A binder for this site on a Rieske domain-containing protein from Pseudomonadota faced a mixed chemical problem. The surface, built mostly from loops, set aromatic rings and prolines beside charged side chains and exposed backbone. Covering the nonpolar groups meant also accommodating polar neighbours that would otherwise bond to water.

Target sequence: MSFERGIVLAQLDALQDPGALVVVPHPDEPFASILLTRKGDRIAAFRNKCPHAGYPLQRSDGRVMVQEGRYIVCAAHGASFGIEDGRCAGGPCNNGDALERIAIVVRDGVVRVA

Starting antibody Fv: VH: QVQLQHSGGGLEQPGGSLRISCAASGFTISNVYMSWVRQAPGKGLQWVSTINTGDGNTHYADSVRGRFTVSRDTSKNMVYLQMNSLRVEDTALYYCVKWDYFDIFWGQGTLVTVSS VL: DIQMTQSPATLSVSPGETVTLSCRASQSIDGLVAWYRHKAGQAPMILVSGASNRASGAPARFSGSGYGTEFTLTITSLQSEDFAVYYCLQYYRVSLTFGQGTKVEVK

Folding the sequences together gives this model.
Amino acid sequence: MSFERGIVLAQLDALQDPGALVVVPHPDEPFASILLTRKGDRIAAFRNKCPHAGYPLQRSDGRVMVQEGRYIVCAAHGASFGIEDGRCAGGPCNNGDALERIAIVVRDGVVRVA
Amino acid sequence: QVQLQHSGGGLEQPGGSLRISCAASGFTISNVYMSWVRQAPGKGLQWVSTINTGDGNTHYADSVRGRFTVSRDTSKNMVYLQMNSLRVEDTALYYCVKWDYFDIFWGQGTLVTVSS
Amino acid sequence: DIQMTQSPATLSVSPGETVTLSCRASQSIDGLVAWYRHKAGQAPMILVSGASNRASGAPARFSGSGYGTEFTLTITSLQSEDFAVYYCLQYYRVSLTFGQGTKVEVK
Repeated sequence: MSFERGIVLAQLDALQDPGALVVVPHPDEPFASILLTRKGDRIAAFRNKCPHAGYPLQRSDGRVMVQEGRYIVCAAHGASFGIEDGRCAGGPCNNGDALERIAIVVRDGVVRVA
Repeated sequence: QVQLQHSGGGLEQPGGSLRISCAASGFTISNVYMSWVRQAPGKGLQWVSTINTGDGNTHYADSVRGRFTVSRDTSKNMVYLQMNSLRVEDTALYYCVKWDYFDIFWGQGTLVTVSS
Repeated sequence: DIQMTQSPATLSVSPGETVTLSCRASQSIDGLVAWYRHKAGQAPMILVSGASNRASGAPARFSGSGYGTEFTLTITSLQSEDFAVYYCLQYYRVSLTFGQGTKVEVK
């Protein structure tokens, strides 16, 4: 399932550095969500689906676990992914597993789907 | 242990108003979806409304839009359905439903009867 | 609109049998399907959520599977209380929609 080009995902300053944020582009579809990540000048976006079991990555309170400023940790089973590249870095994910990347642009402090 | 306690159901006349309530326990209504669904006599379940308790965003079935208002009070852990301009076809057992990605729960419902 | 279509409409079976009920969504809904049993005069009973997660309090004989558009509920060793109407629903969208039901009745 793809997201429409140009959809606003977040204001850049809503994203902590380093940090991650789950956004819901279409309020009618609460689980068709996007994980935004930030480390320095690098902003990335991934489909919010852990490849282990397809679960969303955030905790029940909506917060995303960021470990050591370097890894996104899936709240369901503890799989970890590189904050910049989304590649499996440990836990119950297979070698070569990765979060599905979503193309974005950042312009005038706004993160959008490309 | 999740529990959803309903209150406020009763008998009203067409054109009247009624507020029904859902008290949540075993979880906090701060980052979940809460829906009202109803079952009219002899019918299946029908979706009525949904509120995102995190941001307060609301959604309504066409049959109730403009007449019903869903709301929440996070300090009291309550969800409400204000039903205005009631019609006979609004007669139903109303269920409050809590859901997130993993789970869906509902309580026993409260009966709303609209008749002259 | 996400339409949920159940089959068969009616299933005539004997106690102790294993049955499989089907539910099809009009578009992909990932695994965001729940199954419930509804008996007249009672509140609906959730059996499965997330397509395959047995609900707390649901008997172990119930299991679900599916992803995308095709979903099943399996009841092994059917008990007397299992003769009822079974429904699927989707919660992929905030506008919940329900299947029309499958009646499981004694042969």

Numbering is sequential along each chain and follows no antibody scheme. All structures and binding changes were computed, not measured.

At the start, heavy-chain Tyr33, Trp99, Tyr101 and Phe102 together covered the target's Pro30, Phe31, Tyr55 and Pro56. Light-chain Asp30 and Arg93 formed salt bridges with target Lys49 and Glu29, respectively. Each round edited the parent, meaning the best design so far, and only a predicted gain replaced it.

## Round 1: Light-chain 92

Threonine went in place of light-chain Tyr92, which lay against target Glu29. The variant was predicted to bind worse. Threonine only grazed target Asp28, Glu29 and Pro30, and was probably too short to replace the ring's packing.

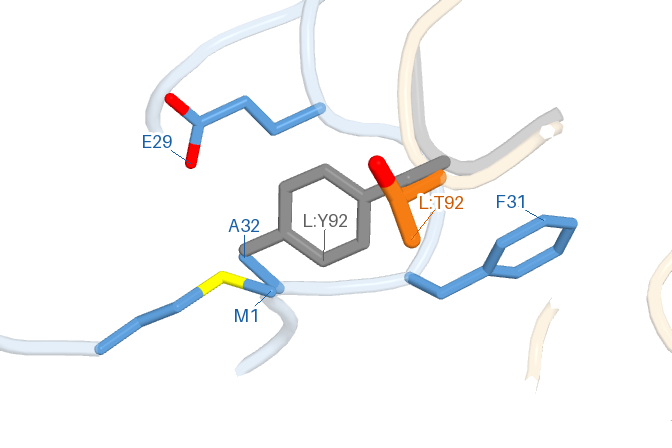
Threonine (orange) in place of light-chain Tyr92 (gray), with target Met1, Glu29, Phe31 and Ala32 (blue). Here and below, any dashes link polar atoms that lie close in one sampled model; the text follows the consensus of the predictions, so the two can differ.

## Round 2: Light-chain 92

Lysine was next in place of light-chain Tyr92, again removing the ring beside target Glu29. Predicted binding hardly moved, and tyrosine stayed. Lysine made only glancing contacts, with target Met1 and Asp28 through Pro30, so contacts did not clearly explain why it fared better than threonine.

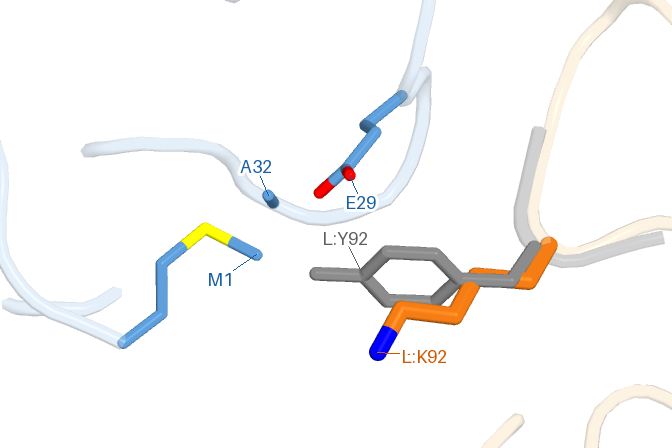
Lysine in place of light-chain Tyr92, with target Met1, Glu29 and Ala32.

## Round 3: Heavy-chain 101 and light-chain 91

This round put phenylalanine in place of heavy-chain Tyr101 and tryptophan in place of light-chain Tyr91. Tyr101 had rested on target Phe31, Tyr55 and Pro56 and hydrogen-bonded to the Gly54 backbone, while Tyr91 had merely brushed target Phe31.

The pair gave a predicted loss. Phe101 kept the packing without the hydrogen bond, and Trp91 added bulk but no firmer contact. This round alone could not assign the blame.

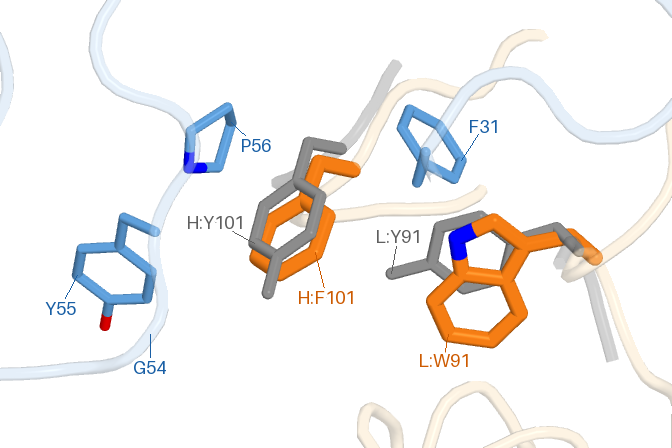
Phenylalanine in place of heavy-chain Tyr101 and tryptophan in place of light-chain Tyr91, with target Phe31, Gly54, Tyr55 and Pro56.

## Round 4: Light-chain 31

Glutamine went in place of light-chain Gly31, which had no consistent contact with the target. This design was predicted to bind better and became the parent. Glutamine lightly touched target Ala53, Gly54 and Tyr55, suggesting that a flexible polar side chain suited this loop's exposed backbone.

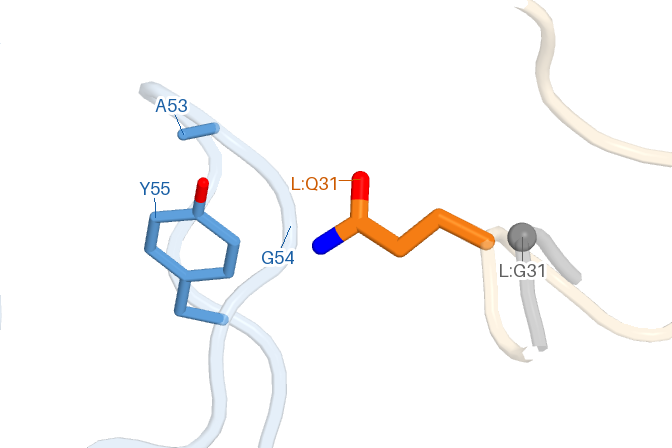
Glutamine in place of light-chain Gly31, with target Ala53, Gly54 and Tyr55.

## Round 5: Light-chain 31

Tyrosine went in place of light-chain Gln31, which had skimmed target Ala53 through Tyr55. A predicted loss followed. Tyrosine hydrogen-bonded to the target's Ala53 backbone and leaned on Tyr55, but heavy-chain Tyr101 lost its bond to target Gly54. The rigid ring may have fitted only at its neighbours' expense.

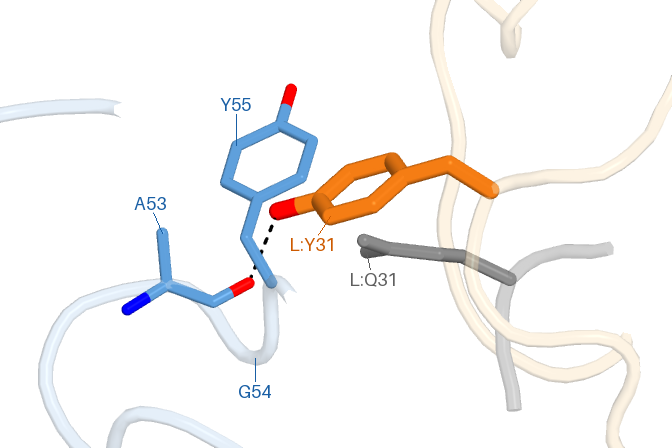
Tyrosine in place of light-chain Gln31, with target Ala53, Gly54 and Tyr55.

## Round 6: Heavy-chain 101

Phenylalanine in place of heavy-chain Tyr101 now came alone. The tyrosine had contacted target Phe31, Tyr55 and Pro56 and bonded to the Gly54 backbone. The result was a predicted gain, and the edit was carried forward.

The ring kept all three packing partners, so the hydroxyl's hydrogen bond perhaps had not repaid the cost of shedding water. In this new parent, light-chain Gln31 bonded to the target's Ala53 backbone. Suspicion for round 3 now fell on light-chain Trp91, although the parents differed.

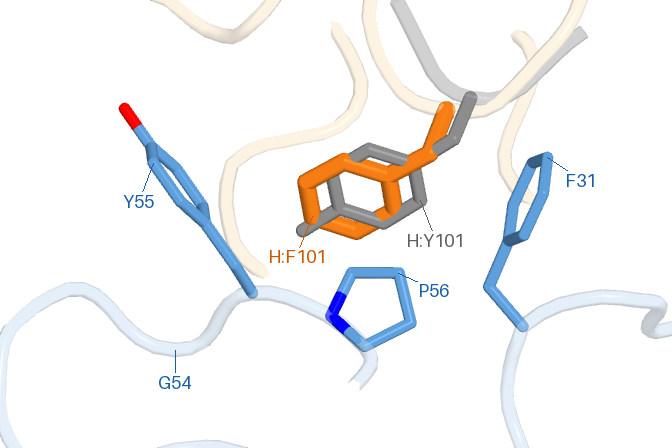
Phenylalanine in place of heavy-chain Tyr101, with target Phe31, Gly54, Tyr55 and Pro56.

## Round 7: Heavy-chain 31 and 101

Alanine in place of heavy-chain Asn31 accompanied methionine in place of heavy-chain Phe101. Asn31 had bonded to the target's Asp61 backbone, and Phe101 had covered target Phe31, Tyr55 and Pro56. The variant was predicted to bind far worse.

Alanine scarcely reached target Ser60, methionine no longer engaged target Tyr55, and light-chain Gln31 lost its backbone bond. Either edit could have been responsible.

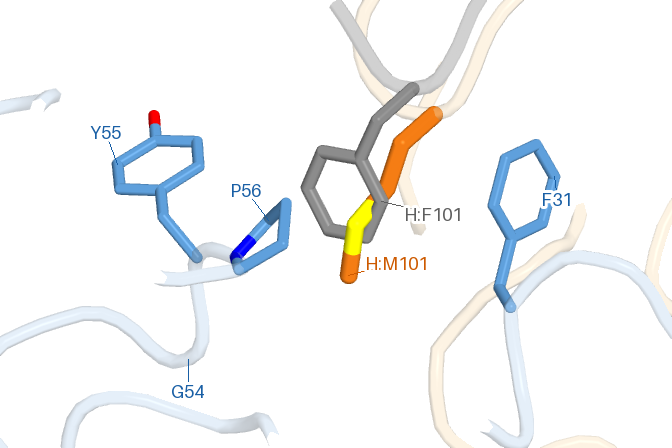
Methionine in place of heavy-chain Phe101, with target Phe31, Gly54, Tyr55 and Pro56.

## Round 8: Heavy-chain 59 and light-chain 92

The edits were tyrosine in place of heavy-chain His59 and phenylalanine in place of light-chain Tyr92. His59 had touched target Pro27 and hydrogen-bonded to Asp28, while Tyr92 had met target Glu29. Predicted binding was about level, and the parent stood.

Tyr59 lay against target Asp28 without the hydrogen bond, and Phe92 reached target Met1 as well as Glu29. The effects may have been small or may have cancelled.

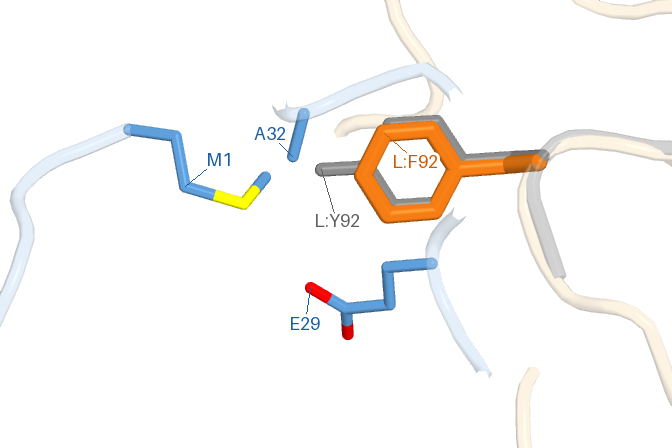
Phenylalanine in place of light-chain Tyr92, with target Met1, Glu29 and Ala32.

## Round 9: Light-chain 32

Phenylalanine went in place of light-chain Leu32, which sat against target Phe31. It brought a predicted loss. The ring still met Phe31, but light-chain Asp30 lost its salt bridge to target Lys49, and light-chain Gln31 its bond to target Ala53. The added bulk probably displaced the antibody loop.

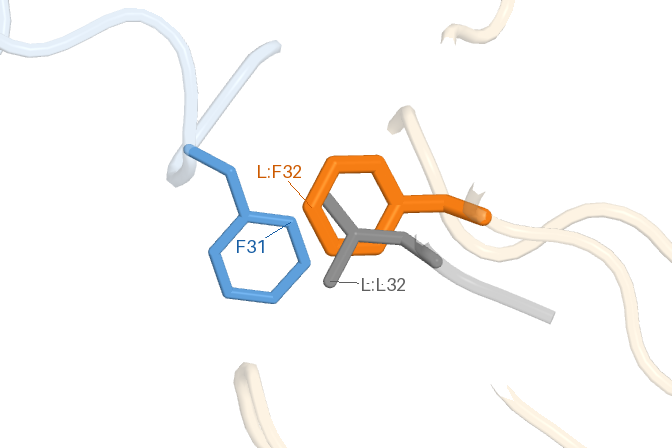
Phenylalanine in place of light-chain Leu32, with target Phe31.

## Round 10: Light-chain 93

Lysine went in place of light-chain Arg93, the salt-bridge partner of target Glu29. The prediction was essentially unchanged, so arginine remained. Lysine lay along Glu29 without bridging to it, and heavy-chain His59 lost its bond to target Asp28, while heavy-chain Asn31 gained one to the target's Ser60 backbone. The salt bridge appeared dispensable.

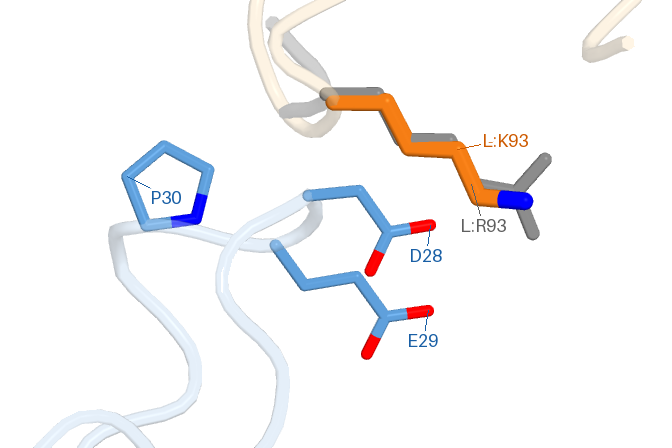
Lysine in place of light-chain Arg93, with target Asp28, Glu29 and Pro30.

## Round 11: Heavy-chain 101

Leucine was tried in place of heavy-chain Phe101, which spanned target Phe31, Tyr55 and Pro56. The predicted loss was large. As with methionine, contact with target Tyr55 disappeared, along with the light-chain Gln31 bond. Hydrophobicity alone seemed insufficient: the patch probably required a broad, flat ring.

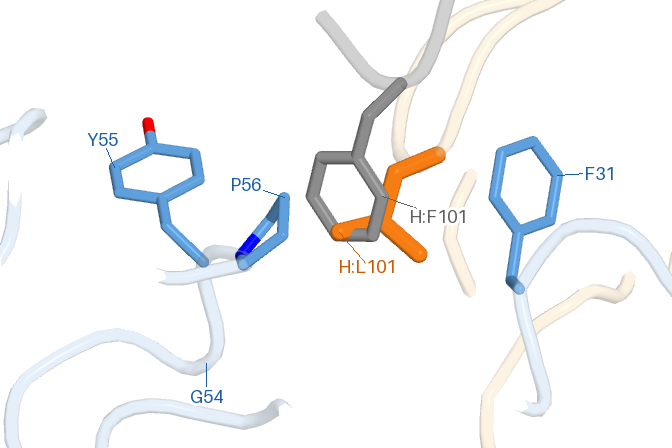
Leucine in place of heavy-chain Phe101, with target Phe31, Gly54, Tyr55 and Pro56.

## Round 12: Light-chain 31

Tyrosine returned in place of light-chain Gln31, which now bonded to the target's Ala53 backbone. It was again predicted to bind worse. Tyrosine bonded to the backbone of target Ala53 and Gly54 and pressed against Gly54, so the contacts offered no explanation for the loss.

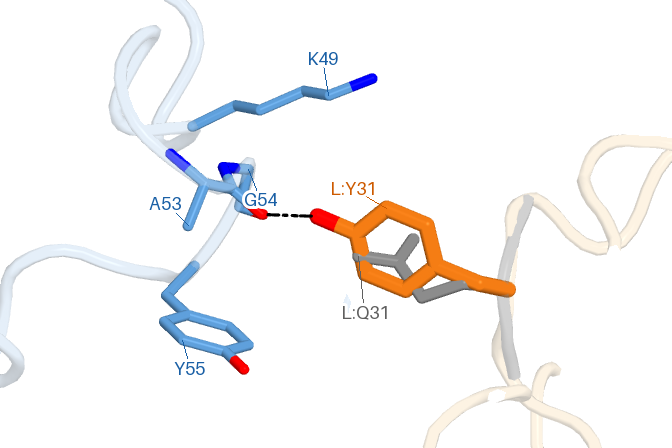
Tyrosine in place of light-chain Gln31, with target Lys49, Ala53, Gly54 and Tyr55.

## Round 13: Heavy-chain 101 and light-chain 94

Valine in place of heavy-chain Phe101 was paired with glycine in place of light-chain Val94. Phe101 had covered target Phe31, Tyr55 and Pro56. Val94 had nestled against target Asp28 and Pro30, sharing a backbone-to-backbone hydrogen bond with Asp28.

The design was predicted to bind far worse, and its complex could not be modelled reliably. Trimming two packing side chains plausibly removed too much support, though their shares were unknown.

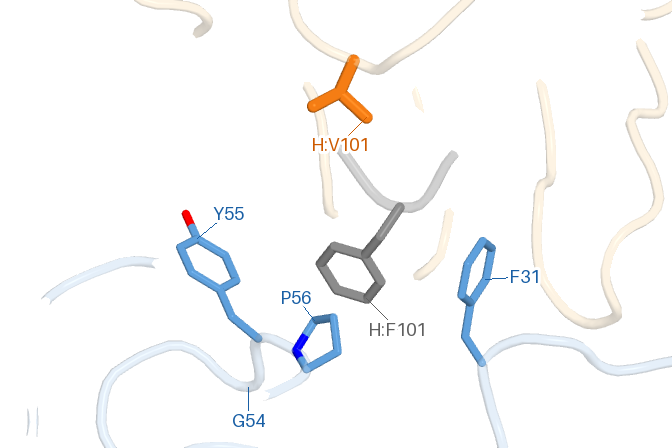
Valine in place of heavy-chain Phe101, overlaid on the parent's pose, with target Phe31, Gly54, Tyr55 and Pro56.

## Round 14: Light-chain 30 and 92

Glutamate went in place of light-chain Asp30, and tryptophan in place of light-chain Tyr92. Asp30 had paired with target Lys49, and Tyr92 had rested on target Glu29. A predicted gain made this the new parent.

Glutamate, one carbon longer, formed salt bridges with both target Arg47 and Lys49. Tryptophan spread across target Met1, Glu29, Phe31 and Ala32. Greater reach could have helped at either position, but neither edit was tested alone.

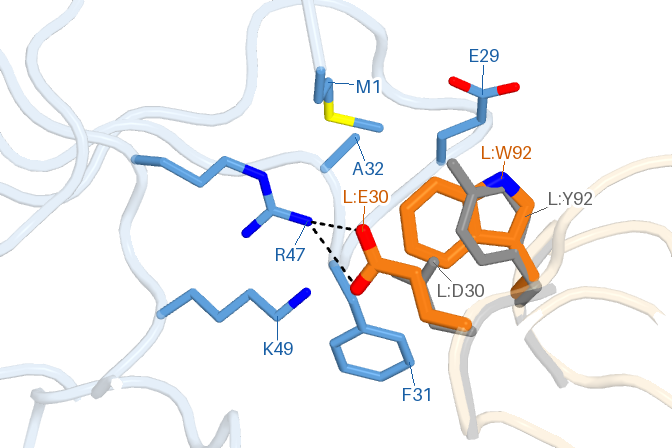
Glutamate in place of light-chain Asp30 and tryptophan in place of light-chain Tyr92, with target Met1, Glu29, Phe31, Ala32, Arg47 and Lys49.

## Round 15: Heavy-chain 102

Leucine went in place of heavy-chain Phe102, which leaned on target Tyr55. Predicted binding held steady, and the parent was kept. Leucine preserved the contact, suggesting that nonpolar bulk sufficed here.

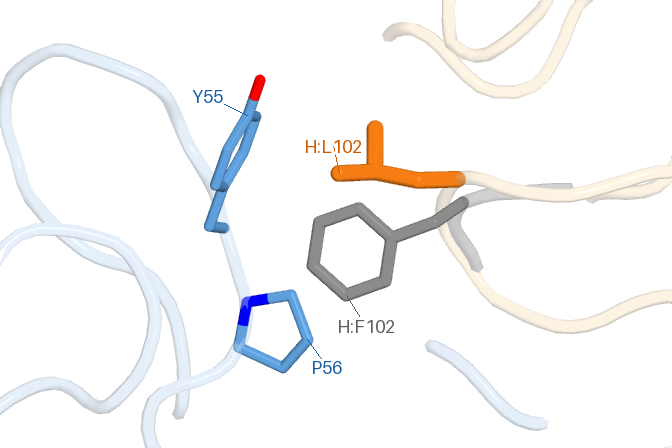
Leucine in place of heavy-chain Phe102, with target Tyr55 and Pro56.

## What the predictions favored

The best design came from round 14 and carried heavy-chain Phe101 with light-chain Glu30, Gln31 and Trp92. It was predicted to bind far better than the start, with a confidently modelled interface.

Final sequence: VH: QVQLQHSGGGLEQPGGSLRISCAASGFTISNVYMSWVRQAPGKGLQWVSTINTGDGNTHYADSVRGRFTVSRDTSKNMVYLQMNSLRVEDTALYYCVKWDFFDIFWGQGTLVTVSS VL: DIQMTQSPATLSVSPGETVTLSCRASQSIEQLVAWYRHKAGQAPMILVSGASNRASGAPARFSGSGYGTEFTLTITSLQSEDFAVYYCLQYWRVSLTFGQGTKVEVK

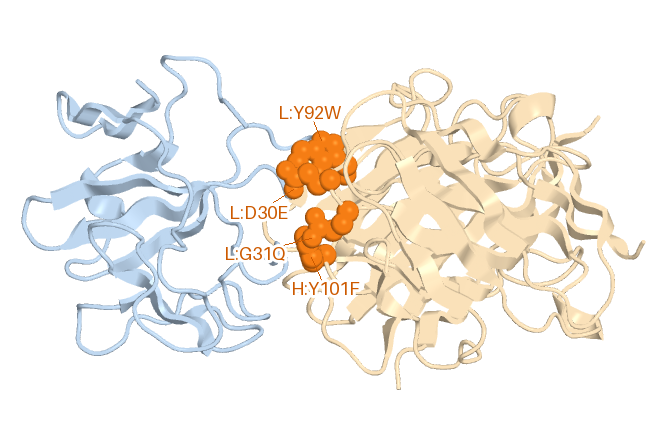
The final complex, with the target pale blue, the antibody pale orange and the changed side chains as orange spheres.

At the nonpolar core, the predictions favored phenylalanine at heavy-chain 101, spanning target Phe31, Tyr55 and Pro56. Heavy-chain Tyr33 and Trp99, never varied, covered target Pro30 alongside light-chain Val94. Around that core, they favored glutamine at light-chain 31 beside the target's Ala53 backbone and, as a pair, the longer acid at light-chain 30 and the larger aromatic at light-chain 92. Heavy-chain 102 tolerated leucine, and light-chain 93 lysine.

The predictions argued against non-aromatic side chains at heavy-chain 101, tyrosine at light-chain 31, phenylalanine at light-chain 32, threonine at light-chain 92 and possibly tryptophan at light-chain 91. Overall, they favored extending the binder's reach while preserving the central ring packing and the polar bonds beside it.